# Maturing a Nanobody Against a DUF1292 Domain, One Substitution at a Time

The target is a DUF1292 domain-containing protein from Eubacteriales, and the binder is a nanobody of 120 residues.

Target sequence: MLEIKTSSGFEIEINEQVLDNMELIDALSELEDNEFAISKVTLLVLGKEGKKRLYDHLRREDGTVPVQKVADEIGEIFTSQTGEAGKN

Starting nanobody: DVQLVESGGGLVQAGGSLGLSCAASGTIVVNLKSGWYRQAPGKQREMVATSSIFRPPKYADSAKGRFTISRDNAKNTVYLQMNSLKPEDTAVYYCNYFVLTPSGRIGDYWGQGTQVTVSS

Structure prediction before any mutation:
């Protein structure tokens, strides 16, 4: 399990095997030309409960969840993991 | 393994233009994020431009309006077009990729750098 805390303060534990998943790879490839695939990527990375927690973390007073902020959080999760493991 | 090679650096007069490129060797499944960073002598490395599948390109304030990051996925190459160059842009420019490789790992790779020198 990987413990992650993003710069916005969102905290979650992620199963390392989430990254070794062809469905996630497919969704990431789709995201290159379909920005709406971010919803699928979020579910595959965080799971149903994790996705709900992220949305609640980012939710505005009017009840809406900013799409770009979700995408930013997911991107930070990916880059924070590899930054620790692959840096020299 | 993924190896990055920068090219396009050199000497240019103030007001001129240079195009940098960063080609990745090896097999990449997805290029999640790429960026250009620079380091002048005696200074810390700083972000110049980044591009990712998660958000529109982001630029340092010093680069906005003058520099453009772009990519060609068919060639596994990322570019930085630099216009209206100034002496303070003089630095070694590094490219950086965050990629998913066929081994199922996310890697953070850096090039060796290319020198850009802007004379007044």
């Amino acid at each position: 399990m990987l413990e992650i805390k993003t710069s916005s303060g969102f905290e979650i534990e992620i199963n390392e095997q989430v990254l070794d998943n062809m469905e996630l790879i497919d969704a990431l490839s789709e995201l290159e030309d379909n920005e709406f695939a971010i919803s699928k990527v979020t579910l595959l990375v965080l799971g149903k409960e994790g996705k709900k927690r992220l949305y609640d973390h980012l939710r505005r007073e009017d009840g809406t969840v900013p799409v770009q902020k979700v995408a930013d959080e997911i991107g930070e999760i990916f880059t924070s993991q590899t930054g620790e493991a692959g840096k020299n | 393994d993924v190896q990055l090679v920068e090219s396009g650096g050199g000497l240019v007069q103030a007001g001129g233009s240079l195009g940098l490129s960063c080609a990745a060797s090896g097999t990449i499944v997805v290029n999640l994020k790429s960026g250009w960073y620079r380091q002048a002598p005696g200074k810390q490395r700083e972000m110049v431009a980044t591009s990712s599948i998660f958000r529109p390109p982001k630029y340092a304030d010093s680069a906005k309006g003058r520099f453009t990051i772009s990519r060609d996925n068919a060639k596994n190459t990322v570019y930085l077009q630099m216009n209206s160059l100034k002496p303070e842009d003089t630095a070694v420019y590094y490219c950086n990729y965050f990629v998913l490789t066929p081994s199922g790992r996310i890697g953070d790779y850096w090039g060796q750098g290319t020198q850009v020198t802007v004379s007044s």

Residues are numbered sequentially along each chain as shown, not by an antibody scheme.

The site on the target is mostly helical. Leu28, Leu31, Ile38, Ile74 and Phe78 give it a greasy character, while Glu32 and Asp72 add negative charge. Beside the helices runs a loop from Gly83 to Asn88, which holds an acid, Glu84, and a base, Lys87. A binder here meets both oily and charged surface.

Structures and outcomes alike are computed, not measured: models generate each interface, and the effect on binding is predicted by scoring it. Each round compares a variant with the incumbent, the best design so far.

## Round 1: Leu32Phe

The first substitution swaps one nonpolar side chain for a larger, aromatic one in CDR1 of the nanobody. Computed binding goes down, and the starting design remains the incumbent. Neither version is placed dependably on the target, so there are no trustworthy contacts to compare. The cause stays open.

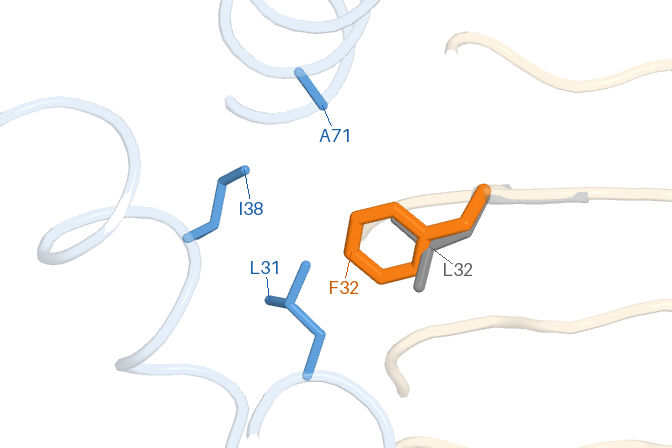
Leu32Phe, with the old binder laid onto the new pose: old side chain gray, new one orange, target residues Leu31, Ile38 and Ala71 blue. Only one of the repeated predictions is pictured each time, with dashes for its possible hydrogen bonds; the text follows the consensus of the predictions, so the two can differ.

## Round 2: Val29Ala

This round trims a CDR1 side chain from valine to alanine. Computed binding goes up, so Ala29 is carried forward in a new incumbent. Before the change the binder has no reliable placement; afterwards it has one, with Ala29 resting against the target's Ile25. A smaller side chain may simply be easier to accommodate here, though that is an inference from size alone.

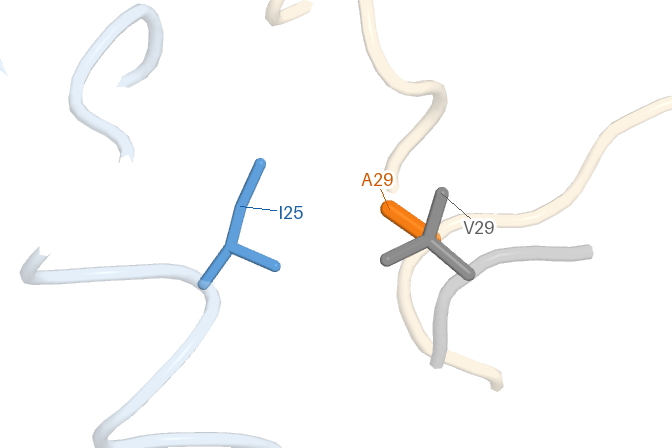
Val29Ala in CDR1, beside target residue Ile25.

## Round 3: Gly107Thr

Here a CDR3 glycine, which has no side chain, gains a threonine. Predicted affinity is essentially unchanged, and the incumbent keeps Gly107. The glycine makes only slight contact with the target's Thr82, and the threonine settles into no lasting contact at all. With so little at stake on either side, a flat result is unsurprising.

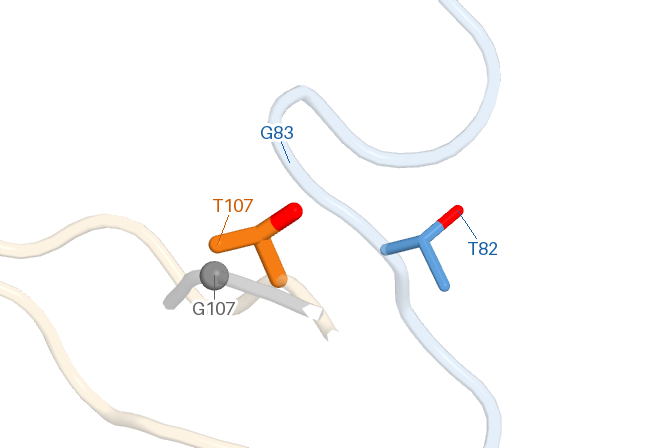
Gly107Thr in CDR3, near target residues Thr82 and Gly83.

## Round 4: Pro102Ala

Another CDR3 position changes, from proline to alanine. Computed binding holds level, and Pro102 stays. Both side chains graze the target's Asp20 and do little else, which probably explains why the exchange costs and gains nothing noticeable.

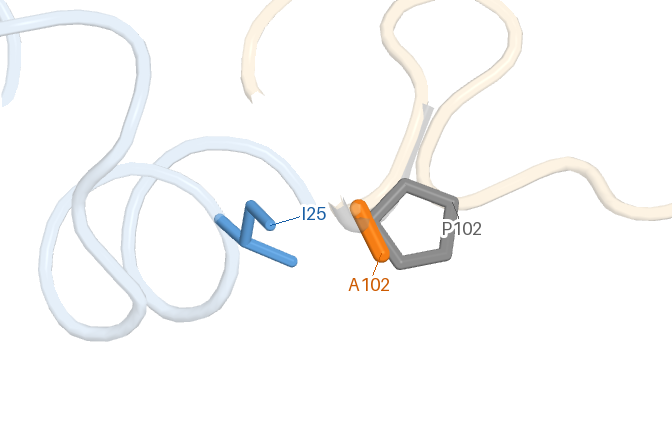
Pro102Ala in CDR3, with target residue Ile25 drawn.

## Round 5: Phe54Val

In CDR2, a phenylalanine becomes valine. Predicted affinity is far lower, and the incumbent keeps Phe54. That phenylalanine is buried among the target's Leu28, Leu31, Ile38, Ile74, Gly75 and Phe78, while its backbone hydrogen-bonds to Gln68. The valine variant has no dependable placement. Valine is still nonpolar, so the likely shortfall is size: it cannot cover as much of this greasy patch.

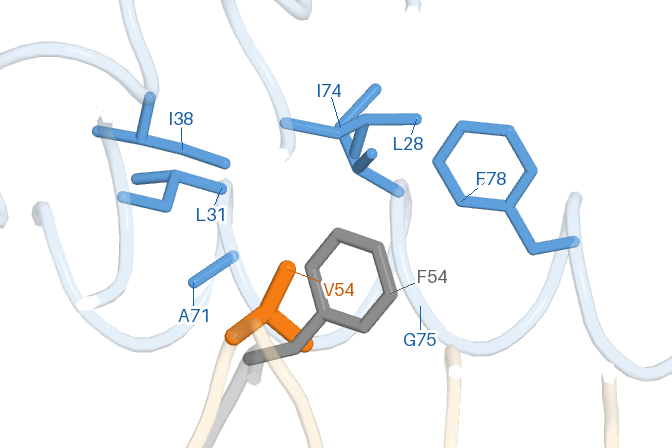
Phe54Val in CDR2, among target residues Leu28, Leu31, Ile38, Ala71, Ile74, Gly75 and Phe78.

## Round 6: Leu100Ile

A CDR3 leucine is exchanged for isoleucine, its isomer. Computed binding barely moves, and Leu100 remains. The leucine touches the target's Leu19, Ile25 and Leu28 only lightly; the isoleucine sits more firmly against Ile25, but Ala29 loses its own contact with that same residue. The two shifts may roughly cancel.

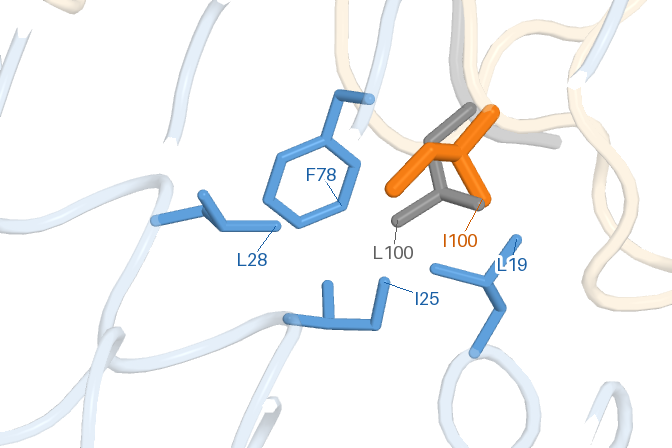
Leu100Ile in CDR3, near target residues Leu19, Ile25, Leu28 and Phe78.

## Round 7: Phe54Asn

Position 54 in CDR2 changes again, this time from phenylalanine to asparagine. Predicted affinity drops by a wide margin, and Phe54 stays in the incumbent. As with valine, the model finds no reliable placement, so the new contacts cannot be read. Asparagine is both smaller and polar, a poor match for the nonpolar surroundings that Phe54 fills.

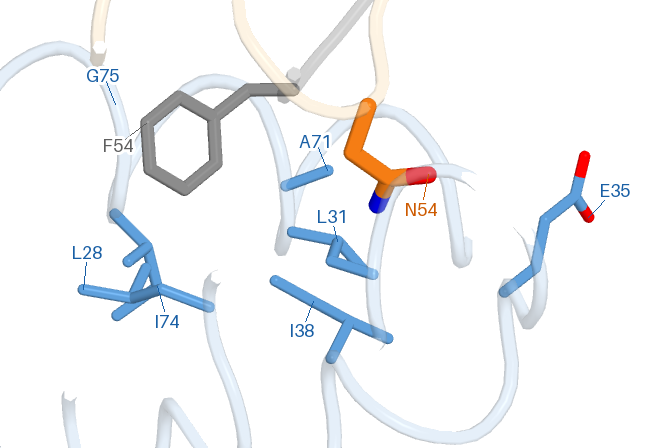
Phe54Asn, with the variant laid onto the earlier design's pose, near target residues Leu28, Leu31, Glu35, Ile38, Ala71, Ile74 and Gly75.

## Round 8: Phe98Asp, Gly104Ser and Gly107Thr

Three CDR3 substitutions arrive together. Computed binding goes up, and all three join Ala29 in the new incumbent. Phe98 lies against the target's Thr79; Asp98 keeps that contact and adds a hydrogen bond to Thr82 and a salt bridge with Lys87. Ser104 sits more closely against Leu19 and Asp20 than glycine does, while Thr107 still only skims Thr82. Elsewhere, the binder's Tyr37 and Asn96 now lie against Lys87, and Ala29 and Val30 leave Ile25.

An acid facing Lys87 is the most obvious new attraction, but this round cannot divide the credit. Gly107Thr alone is neutral in the earlier design, which does not settle its role here.

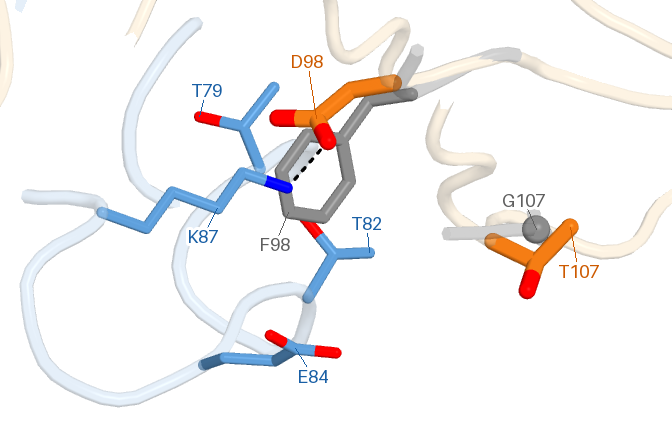
Phe98Asp and Gly107Thr in CDR3, near target residues Thr79, Thr82, Glu84 and Lys87.

## Round 9: Arg55Ser, Asp98Pro and Arg105Thr

This set touches CDR2 at position 55 and CDR3 at positions 98 and 105. Predicted affinity is much lower, and the incumbent keeps Arg55, Asp98 and Arg105. In it, Arg55 forms a salt bridge with the target's Asp72, and Asp98 bonds to Thr82 and Lys87; Arg105 has no lasting contact. The variant has no trustworthy placement. Two charged partnerships are put at risk at once, so the loss cannot be pinned on either.

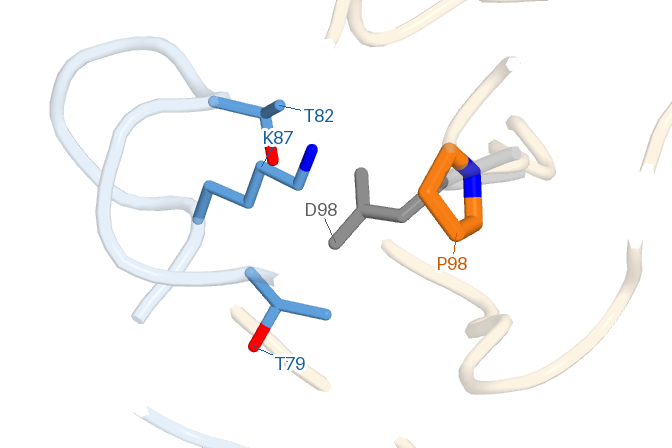
Asp98Pro, with the variant laid onto the earlier design's pose, near target residues Thr79, Thr82 and Lys87.

## Round 10: Asp108Asn

Late in CDR3, an aspartate becomes its uncharged relative, asparagine. Computed binding goes down, and Asp108 is retained. The aspartate rests on the target's Thr82 and pairs with Lys87; the asparagine holds on to neither. Tyr37 and Asn96 also lose their contacts with Lys87. The missing negative charge is a plausible reason, since the two side chains are nearly the same size.

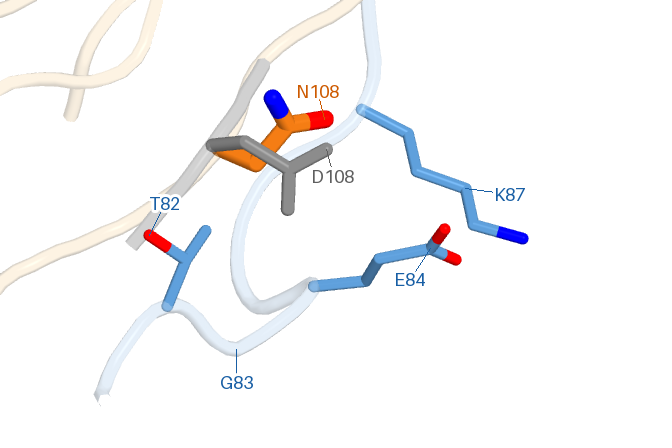
Asp108Asn in CDR3, near target residues Thr82, Gly83, Glu84 and Lys87.

## Round 11: Asp98Gln

Now Asp98 in CDR3 gives way to glutamine, which is longer, polar and neutral. Predicted affinity falls steeply, and the aspartate stays. Glutamine keeps the contact with the target's Thr79 and the hydrogen bond to Thr82, but not the salt bridge with Lys87. Tyr37 and Asn96 lose touch with that lysine too. What disappears centers on Lys87, which suggests that charge matters more here than hydrogen bonding alone.

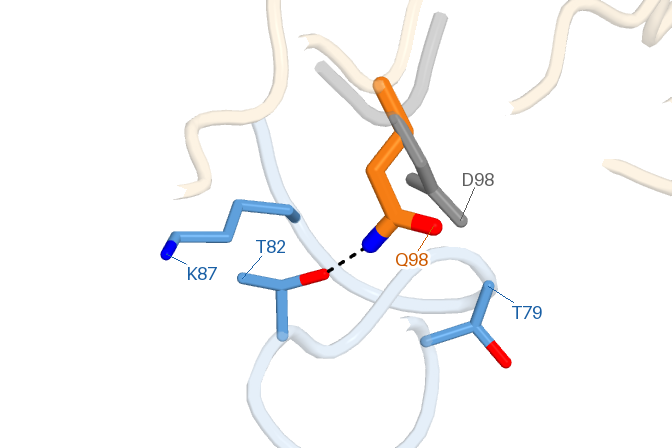
Asp98Gln in CDR3, near target residues Thr79, Thr82 and Lys87.

## Round 12: Thr107Ser

Threonine 107 in CDR3 loses a methyl group and becomes serine. Computed binding is lower, and Thr107 remains in the incumbent. Its direct contact, a light one with the target's Thr82, vanishes, and Tyr37 and Asn96 no longer reach Lys87. The direct change looks too small to account for the result, and why those neighbors shift is unclear.

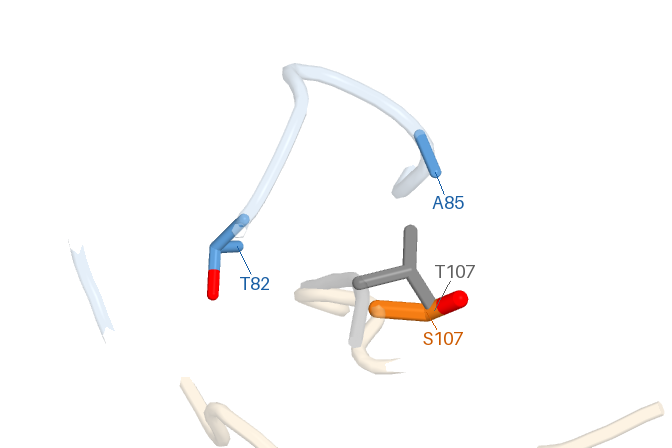
Thr107Ser in CDR3, near target residues Thr82 and Ala85.

## Round 13: Val30Ile

In CDR1, valine 30 grows by one carbon to isoleucine. Predicted affinity goes down, so Val30 stays. Isoleucine keeps the contact with the target's Leu28 and adds Ser29, yet the salt bridge between Asp108 and Lys87 is lost. The extra local contact evidently does not compensate; a slight shift of the binder to fit the larger side chain is one possibility.

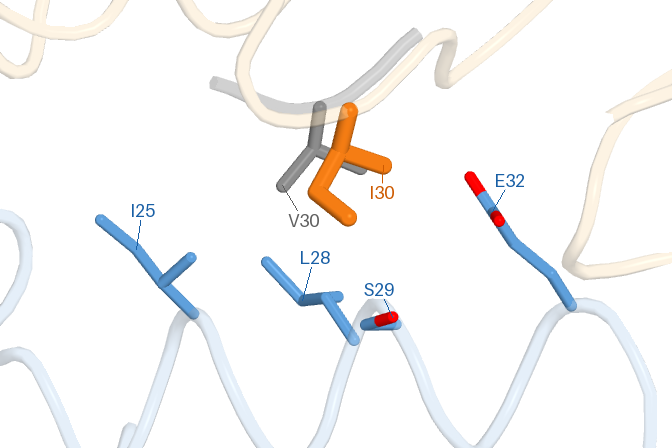
Val30Ile in CDR1, near target residues Ile25, Leu28, Ser29 and Glu32.

## Round 14: Lys33Arg

One positively charged side chain replaces another in CDR1. Computed binding rises, and Arg33 is carried forward with Ala29, Asp98, Ser104 and Thr107. Both lysine and arginine lie against the target's Thr79, but arginine also comes near Lys87, which has the same charge and should repel it. These contacts do not explain the gain.

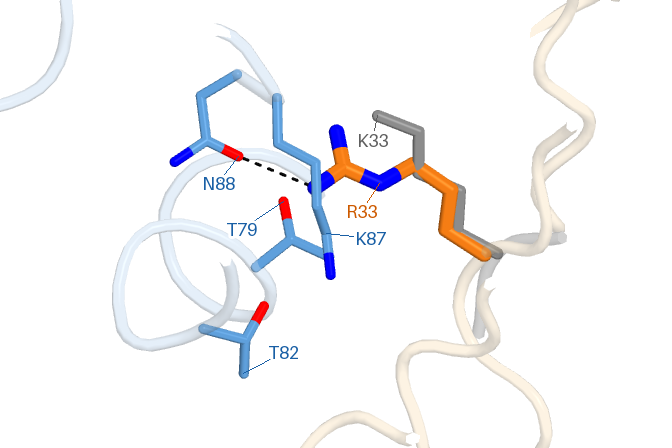
Lys33Arg in CDR1, near target residues Thr79, Thr82, Lys87 and Asn88.

## Round 15: Arg33Glu

The same CDR1 position now switches from positive to negative charge. Predicted affinity declines, and Arg33 holds its place. Glutamate removes the like-charge clash with the target's Lys87, but it only brushes Thr79, where arginine makes fuller contact. The weaker contact may contribute; relieving the repulsion is clearly not enough.

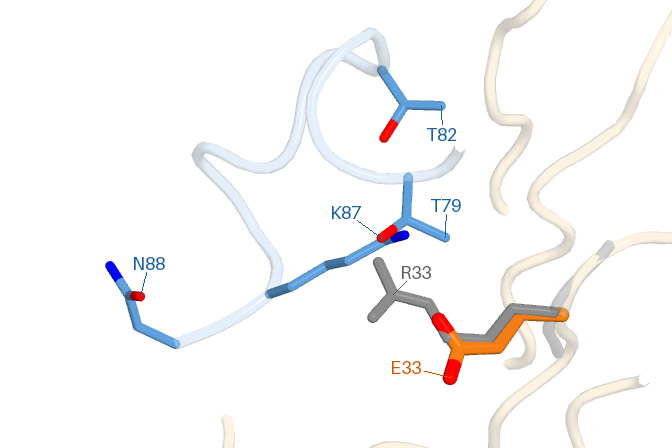
Arg33Glu in CDR1, near target residues Thr79, Thr82, Lys87 and Asn88.

## Round 16: Ile106Leu

In CDR3, isoleucine 106 becomes leucine, the same size but differently branched. Computed binding improves, and Leu106 joins the incumbent. Isoleucine contacts the target's Leu19 and Phe78; leucine keeps both and extends to Gln81 and Thr82. Around it, Arg33 gains a salt bridge with Glu84, Asp98 now also rests on Thr82, and the backbones of Asp108 and Thr82 form a hydrogen bond. The broader nonpolar contact plausibly helps, along with these gains nearby.

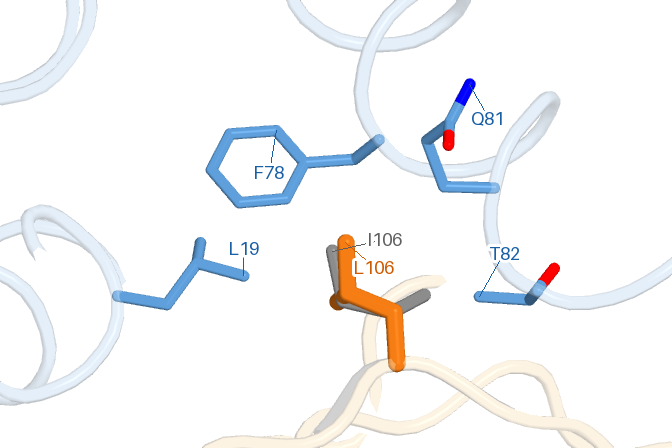
Ile106Leu in CDR3, near target residues Leu19, Phe78, Gln81 and Thr82.

## Round 17: Asp98Leu

Position 98 in CDR3 is changed from aspartate to leucine. Predicted affinity is drastically lower, and Asp98 stays. Leucine still lies against the target's Thr79 and Thr82, but the hydrogen bond to Thr82 and the salt bridge with Lys87 are gone. Arg33 leaves Thr79 and Tyr37 leaves Lys87. Nonpolar contact evidently cannot stand in for the charge and polarity of aspartate.

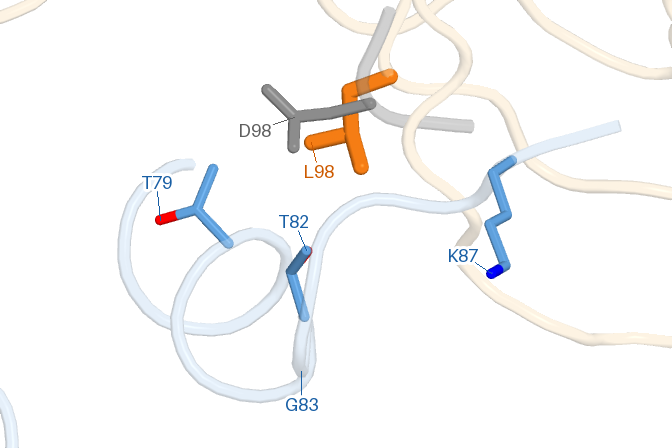
Asp98Leu in CDR3, near target residues Thr79, Thr82, Gly83 and Lys87.

## Round 18: Asp98Asn

Asparagine takes the place of Asp98, nearly matching its size but lacking its charge. Computed binding again falls sharply, and the aspartate is kept. Asparagine retains the hydrogen bond and contact with the target's Thr82, yet loses Thr79 and the salt bridge with Lys87. Arg33 also loses its salt bridge with Glu84. As with glutamine, keeping the hydrogen bond does not rescue the variant, which points to the negative charge.

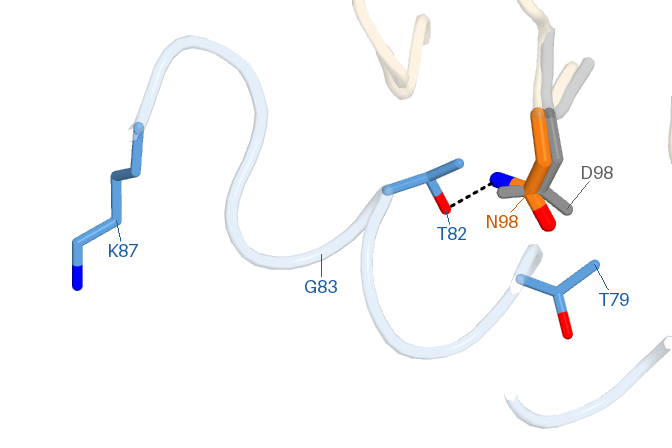
Asp98Asn in CDR3, near target residues Thr79, Thr82, Gly83 and Lys87.

## Round 19: Asp108Ser

The substitution here replaces the CDR3 aspartate at 108 with serine, smaller and neutral. Predicted affinity drops, and Asp108 remains. The backbone hydrogen bond to the target's Thr82 survives, but the side chain's contact with Thr82 and its salt bridge with Lys87 do not. Arg33 loses Glu84 as well. Like the asparagine result, this fits a need for negative charge.

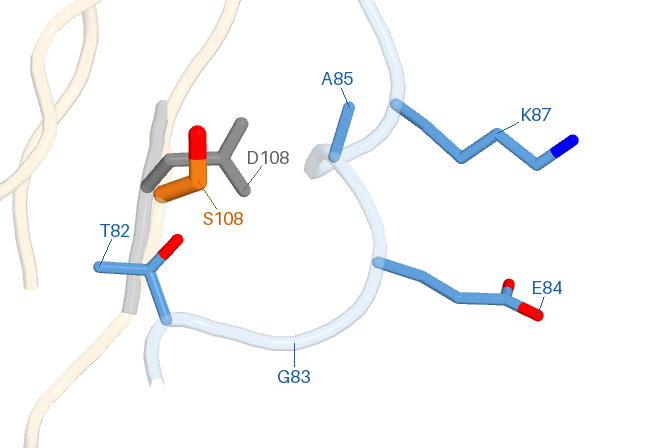
Asp108Ser in CDR3, near target residues Thr82, Gly83, Glu84, Ala85 and Lys87.

## The final design

The best design overall is the incumbent from Round 16, carrying Val29Ala, Lys33Arg, Phe98Asp, Gly104Ser, Ile106Leu and Gly107Thr. Its computed binding is far stronger than the starting design's, and its modelled placement is now dependable. Whether it binds in reality is unknown.

Final nanobody: DVQLVESGGGLVQAGGSLGLSCAASGTIAVNLRSGWYRQAPGKQREMVATSSIFRPPKYADSAKGRFTISRDNAKNTVYLQMNSLKPEDTAVYYCNYDVLTPSSRLTDYWGQGTQVTVSS

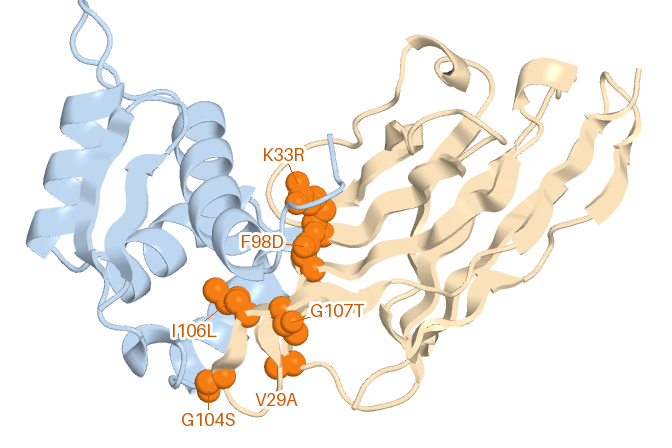
The whole final complex, target pale blue and binder pale orange, with side chains that differ from the start as orange spheres.

## What this target wants from a binder

The predictions favor a binder that fills the greasy helical patch and brings negative charge to Lys87. For the patch, they favor a large aromatic side chain at position 54, where both valine and asparagine fare far worse. Leucine at 106 is preferred to isoleucine, reaching from Leu19 and Phe78 to Gln81 and Thr82.

For Lys87, aspartate is favored at both 98 and 108. Neutral replacements lose at each, even when a hydrogen bond to Thr82 survives. At 33, arginine is preferred to lysine and glutamate, although its salt bridge with Glu84 appears only later, alongside Leu106.

Small changes in CDR1 also count: alanine is favored over valine at 29, valine over isoleucine at 30, and leucine over phenylalanine at 32. At 107, threonine beats serine in the later design but matches glycine in the earlier one. Ser104 is only tested in company, so its own value is unsettled, as are those of Arg55 and Arg105. Positions 100 and 102 tolerate the single changes tried.

What to avoid, on these predictions, is shrinking the aromatic anchor at 54, neutralizing the acids that face Lys87, or assuming that an added contact repays a lost charge pair.